# Substitutions at the interface of a nanobody and an Hpt domain

A proline, its side chain closed into a small nonpolar ring, begins a short Pro-Gly-Ser-Val-Pro stretch in the target, an Hpt domain-containing protein from Acidobacteriota. This stretch and the end of a neighbouring helix form the site for a nanobody binder. All structures and outcomes here are computed predictions, and no binding has been measured.

Target sequence: MGTPQQAMAEALDRLWKQHHPQIVERVSQIESATRALQANELSKDQQGQANAAAHKLAGVLGTFGLTKGTVLAREAELLYAGDAEPDPGSVPRLHEIASELKVLVSSRK

Starting nanobody: QVQLVESGGGLVQAGGSLRLSCAASGFTISGAYSAWYRQAPGKEREWVAAIAGSGGTTKYADSVKGRFTISRDNAKNTVYLQMNSLKPEDTAVYYCYVYAGSGYWGQGTQVTVSA

Predicted starting complex, target first:
Amino acid sequence: MGTPQQAMAEALDRLWKQHHPQIVERVSQIESATRALQANELSKDQQGQANAAAHKLAGVLGTFGLTKGTVLAREAELLYAGDAEPDPGSVPRLHEIASELKVLVSSRK
Amino acid sequence: QVQLVESGGGLVQAGGSLRLSCAASGFTISGAYSAWYRQAPGKEREWVAAIAGSGGTTKYADSVKGRFTISRDNAKNTVYLQMNSLKPEDTAVYYCYVYAGSGYWGQGTQVTVSA
């Protein structure tokens, strides 16, 4: 029978599979907001949704030990925080964040 | 293959003008977000100007407003930065960034403004 470490790993894997569609959607929300920002079409509602998605993503990726993902998500959270639209100079970094998050999320299976 | 090539940099006296070009190949810049960045020695790369993918709305860093103009020529697949009233503090390597499905950076062009 499995050790406590094996039981924990199996529980985390089951939770990952359960949460994976939401995790993918939250990364997509960050990227969609960035595309809207670069098109000068980012609404306050979409910005708030991207901020919330990044916040929730940072929390959930930390639970699964994806520390680099947590750091990236926190950076996106800060860039989309508040009422002020992100500086257009943030667009390349936000796209890099989304791209790296996509890789991290797909790599875990 | 996808490539961005900056050109038009050089040495110019303060008060002078330069026009930078960023020619794209392997993809079309029509509708693509484009921006210029610069990096002075010992400093972090900083954003200078951007032109939105749709509508062509432009935005500028405070340090260059009224002096620099970003534009896009879809027929030539090229983004421009017109730099007027140049100052020594504008001295930097200038980089083009274009987002078209992915983000692409040019290799940079040196601008040196002498007193």

Numbering is sequential along each chain and follows no antibody scheme. Each round alters the template, the best design so far, and is compared with it.

## Round 1: S54P and Y99W

The thing to know about S54P with Y99W is that the pair greatly weakens the predicted interaction. In the template, binder Ser54 in CDR2 hydrogen-bonds to target Glu41, and binder Tyr99 in CDR3 rests against target His95. The variant cannot be placed reliably, and neither substitution can be blamed individually.

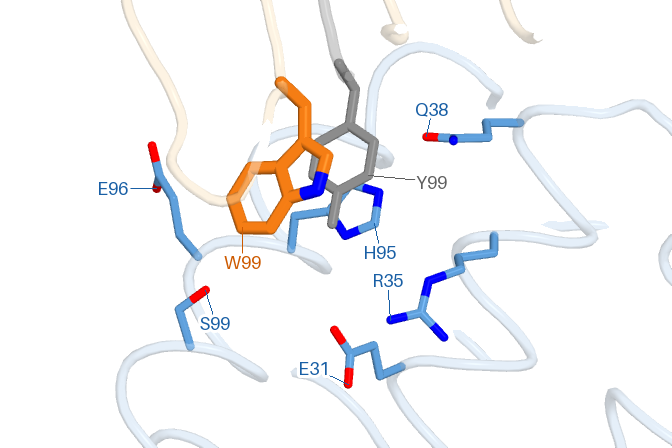
Y99W near target Gln38 and His95, with the old side chain gray, the new one orange and target residues blue. Each close-up shows one of several predicted models, with close polar atoms joined by dashes; the text goes by what most predictions agree on, which may be fewer bonds.

## Round 2: Y97L and G101D

Predicted binding after Y97L and G101D, both in CDR3, is sharply reduced. Binder Tyr97 lies against target Pro92, whereas binder Gly101 has no lasting contact. No dependable complex emerges for the variant. Aromatic rings stack well on proline, so losing the tyrosine is a plausible cause, although the aspartate may contribute.

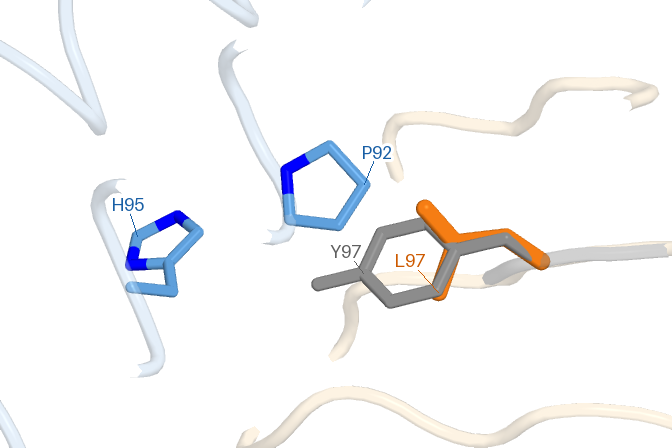
Y97L, superimposed on the template's pose, beside target Pro92 and His95.

## Round 3: Y33M

Following Y33M, the modelled complex shows severely impaired binding. Binder Tyr33 in CDR1 contacts target Gln38 and Val91 and hydrogen-bonds to the backbone of target Pro88. With methionine, the binder's position becomes uncertain, perhaps because a flexible chain cannot replace a broad, rigid ring.

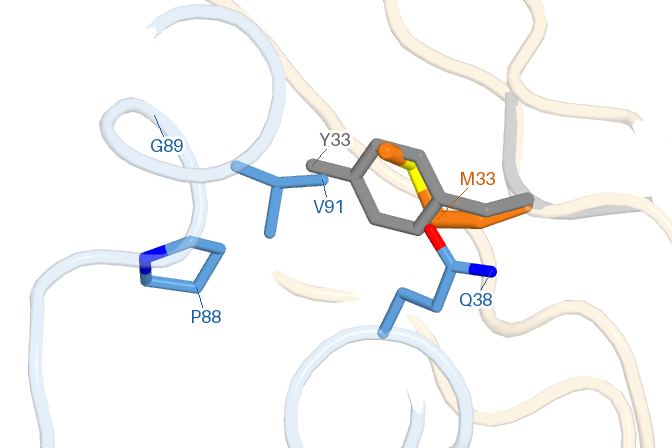
Y33M, superimposed on the template's pose, among target Gln38, Pro88 and Val91.

## Round 4: A52M

The A52M variant, modelled in complex with the target, is a much stronger binder. Binder Ala52 in CDR2 touches only target Ala39, whereas methionine reaches target Gln38, Asn40 and Pro88. Nearby, binder Ser54 gains contact with target Ala39, and binder Thr57 loosens against target Asn40. The longer side chain probably fills space between the two segments of the site. This variant becomes the template.

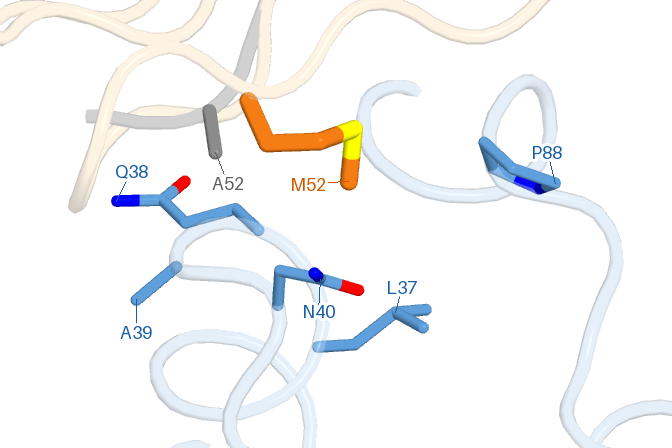
A52M among target Gln38, Ala39, Asn40 and Pro88.

## Round 5: G53H and T57S

The variant with G53H and T57S, both in CDR2, shows poorer predicted binding. Binder His53 keeps glycine's backbone hydrogen bond to target Gln38 and adds packing against target Gln38 and Ala39. Binder residue 57 only grazes target Asn40 in either form. However, binder Lys59 loses its hydrogen bond to that asparagine, which may outweigh the added packing.

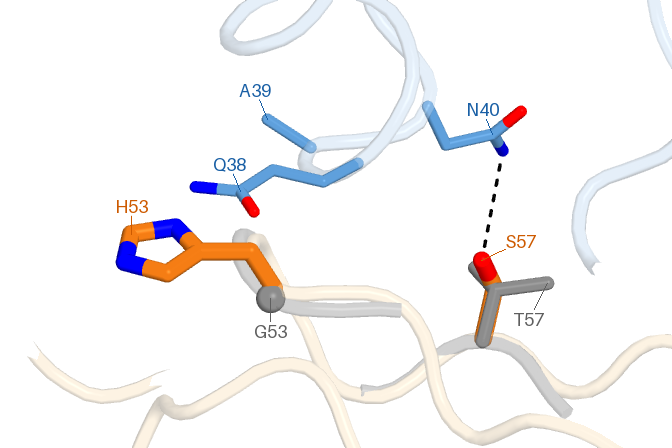
G53H and T57S beside target Gln38, Ala39 and Asn40.

## Round 6: K59T

The main point about K59T is that it greatly weakens the computed interaction. Binder Lys59 in CDR2 hydrogen-bonds to target Asn40 and lies along target Pro88, while threonine merely brushes the proline. It is presumably too short to supply both lysine's nonpolar stem and its distant polar tip.

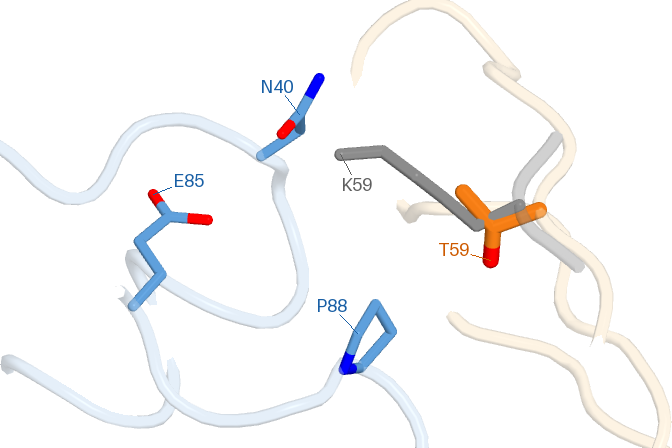
K59T near target Asn40, Glu85 and Pro88.

## Round 7: G53E and Y99F

Predicted binding after G53E and Y99F is essentially unchanged. Binder Glu53 retains the backbone bond to target Gln38, adds another hydrogen bond to it, and leans on both it and target Ala39. Binder Phe99 keeps tyrosine's contacts with target Gln38 and His95 and adds target Arg35. The extra contacts bring no net gain, so the template still carries only A52M.

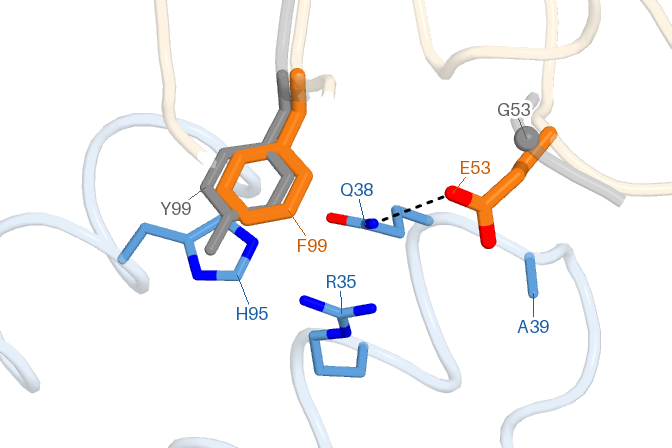
G53E and Y99F with target Arg35, Gln38, Ala39 and His95.

## Round 8: Y97V

Following Y97V, the complex shows much poorer predicted binding. Unlike tyrosine, binder Val97 fails to reach target Pro92. Across the interface, binder Met52 and Gly53 lose their contacts with target Gln38, and binder Ser54 leaves target Ala39. New contacts from binder Tyr33 to target Pro88 and Pro92, and a hydrogen bond from binder Thr57 to target Asn40, do not compensate. The lost ring may help orient the whole nanobody.

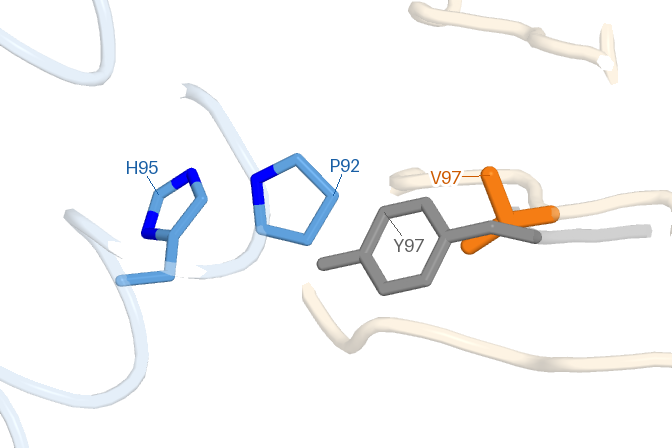
Y97V beside target Pro92 and His95.

## Round 9: Y33R and Y99F

Modelled with the target, the variant carrying Y33R and Y99F is a far weaker binder. The template's two tyrosines share target Gln38, but the variant has no trustworthy arrangement. Since Y99F is tolerated alongside G53E, suspicion falls on the arginine, which would bring a charge close to nonpolar target Val91.

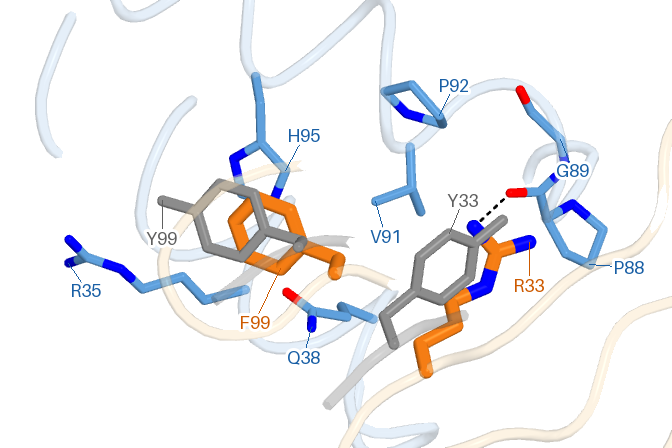
Y33R and Y99F among target Gln38, Pro88, Val91 and His95.

## Round 10: S54D

The S54D variant shows about the same predicted binding. Binder Ser54 touches target Ala39 and hydrogen-bonds to target Glu41, and aspartate trades both for contact with target Asn40. The serine's hydrogen bond therefore appears dispensable. The substitution is not carried forward.

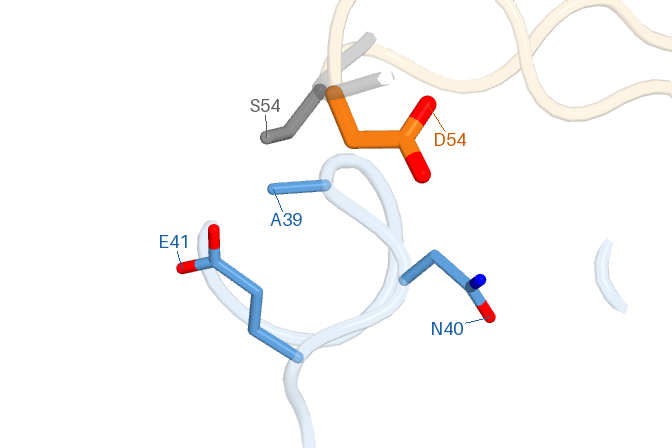
S54D near target Ala39, Asn40 and Glu41.

## Round 11: Y33S

What matters about Y33S is that it severely weakens the predicted interaction. The ring that meets target Gln38 and Val91 is gone, and no clear binding geometry remains. Serine retains a hydroxyl, but probably holds it too far away to bond to the backbone of target Pro88.

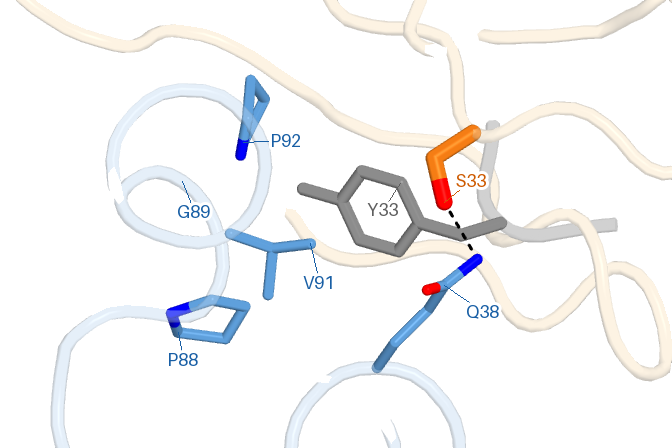
Y33S with target Gln38, Pro88 and Val91.

## Round 12: T57A and Y97D

Expected binding after T57A and Y97D is greatly reduced. Binder Thr57 scarcely meets target Asn40 in the template, whereas binder Tyr97 sits against target Pro92. The variant has no reliable pose. Replacing an aromatic face with a small charged group is the likelier cause, although the pair is not separated.

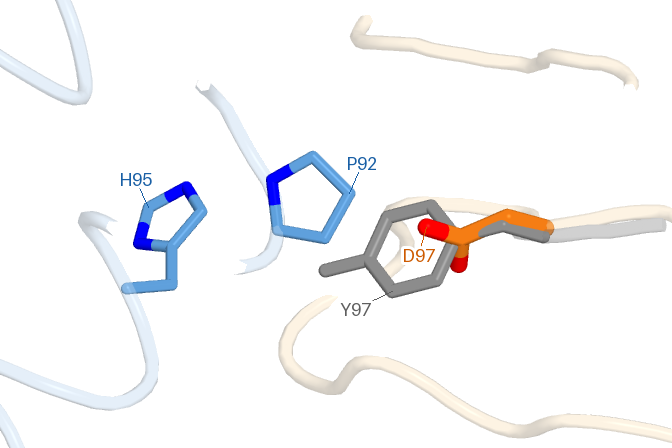
Y97D, superimposed on the template's pose, near target Pro92 and His95.

## Round 13: Y33L

Following Y33L, the modelled complex shows heavily impaired binding. Leucine is nonpolar, which should suit target Val91, yet the tyrosine's contacts give way to an uncertain placement. Hydrophobicity alone seems insufficient at this binder position.

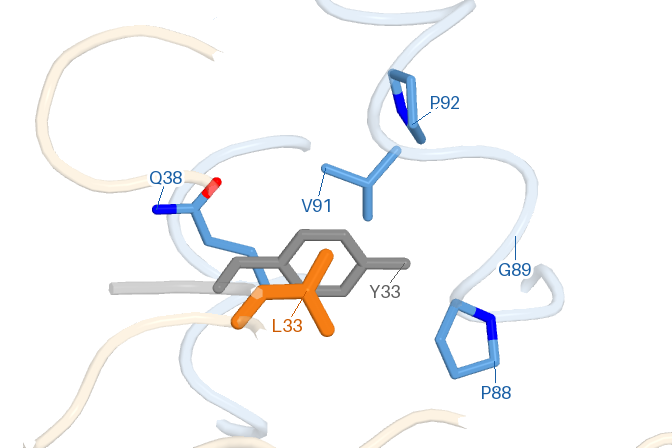
Y33L beside target Gln38, Pro88 and Val91.

## Round 14: Y33H

The Y33H variant is modelled as a much weaker binder. Histidine offers a flat ring and can form hydrogen bonds, but the nanobody again finds no settled position. This ring may be too small or too polar to replace tyrosine between target Gln38 and Val91.

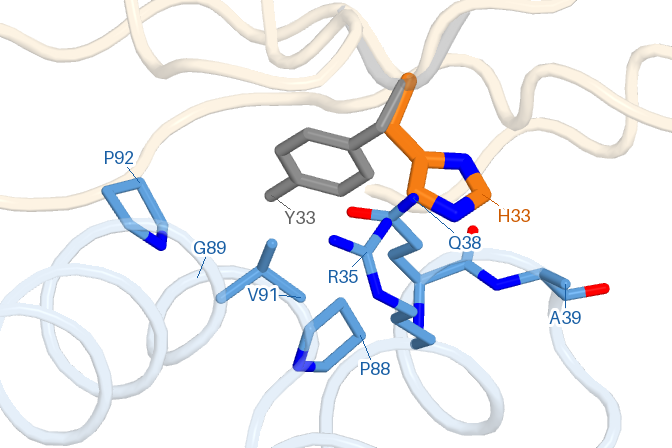
Y33H, superimposed on the template's pose, near target Gln38, Pro88 and Val91.

## Round 15: G53L and Y99F

The variant with G53L and Y99F shows far poorer predicted binding. Binder Leu53 keeps the backbone bond to target Gln38 and adds packing there and on target Ala39, while binder Phe99 still meets target Gln38 and His95. These contacts do not explain the loss. The variant differs from that of round 7 only at position 53, which implicates leucine, at least alongside Phe99.

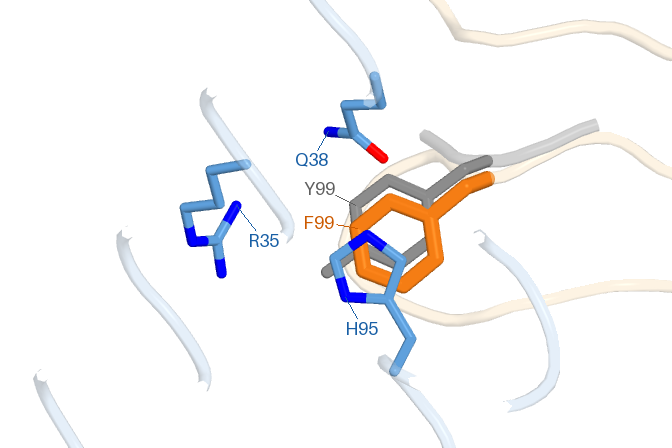
Y99F with target Arg35, Gln38 and His95.

## Round 16: Y33F and S54P

The thing to know about Y33F with S54P is that the pair strengthens the predicted interaction. Binder Phe33 keeps target Gln38 and Val91 as partners and replaces the hydrogen bond to target Pro88 with packing. Binder Pro54 stays against target Ala39 but gives up the bond to target Glu41. Phenylalanine may suit the nonpolar surroundings, and proline may stiffen CDR2, but neither can be credited alone. Both join the template.

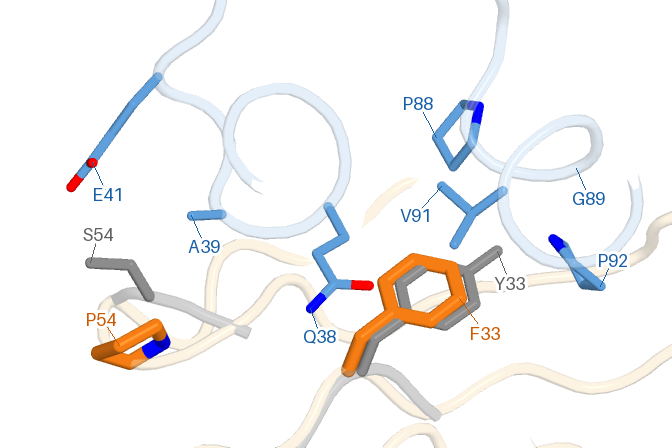
Y33F and S54P with target Gln38, Ala39, Glu41, Pro88 and Val91.

## Round 17: Y97K

Computed binding after Y97K is sharply reduced. Binder Lys97 still touches target Pro92, and binder Thr57 gains a hydrogen bond to target Asn40. However, binder Met52 and Gly53 lose their hold on target Gln38, and binder Lys59 loses its bond to target Asn40. Reaching the proline is apparently not enough without a flat ring.

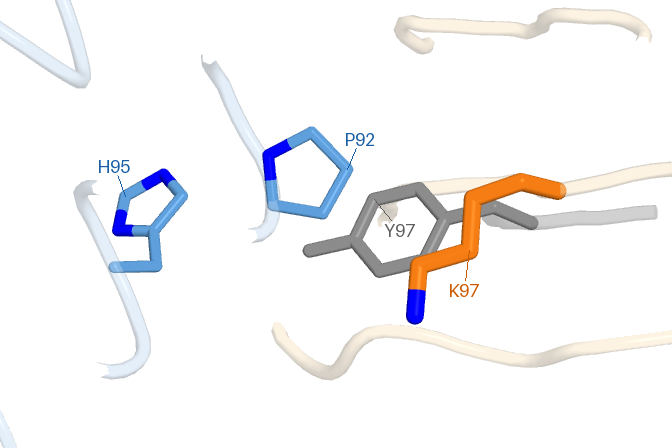
Y97K beside target Pro92 and His95.

## The design with Y33F, A52M and S54P

The best design is that of round 16, which is predicted to bind far better than the starting nanobody.

Final sequence: QVQLVESGGGLVQAGGSLRLSCAASGFTISGAFSAWYRQAPGKEREWVAAIMGPGGTTKYADSVKGRFTISRDNAKNTVYLQMNSLKPEDTAVYYCYVYAGSGYWGQGTQVTVSA

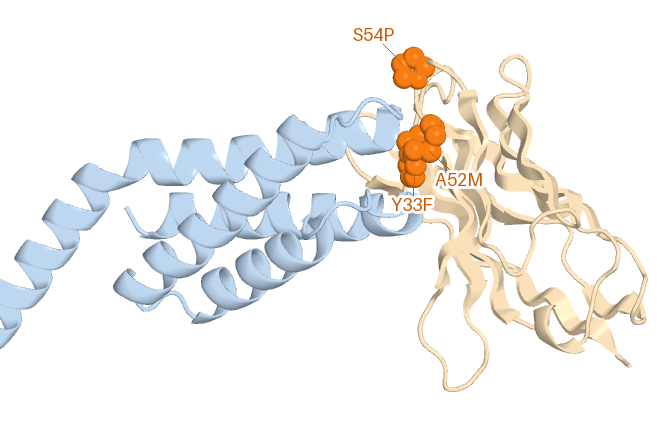
The whole final complex, with the target pale blue, the binder pale orange and the side chains from Y33F, A52M and S54P as orange spheres.

## What this target wants from a binder

The predictions favor aromatic side chains around the target's two prolines. Binder Phe33 spans target Gln38, Pro88 and Val91, and binder Tyr97 covers target Pro92. The binder's framework residues Tyr37, Trp47 and Trp105, never varied here, line the same stretch, while its Tyr99 meets target Gln38 and His95.

In CDR2, the predictions favor reach: methionine at 52 bridges both segments of the site, and lysine at 59 contacts target Asn40 and Pro88 and forms a salt bridge with target Glu85. Binder position 54 is more permissive, accepting serine, aspartate or, together with Phe33, proline. Glycine suffices at 53, where the backbone supplies the hydrogen bond.

The changes to avoid, by these predictions, are removing the six-membered ring at binder position 33 or 97, shortening Lys59 and, less certainly, placing leucine or histidine at 53 or tryptophan at 99.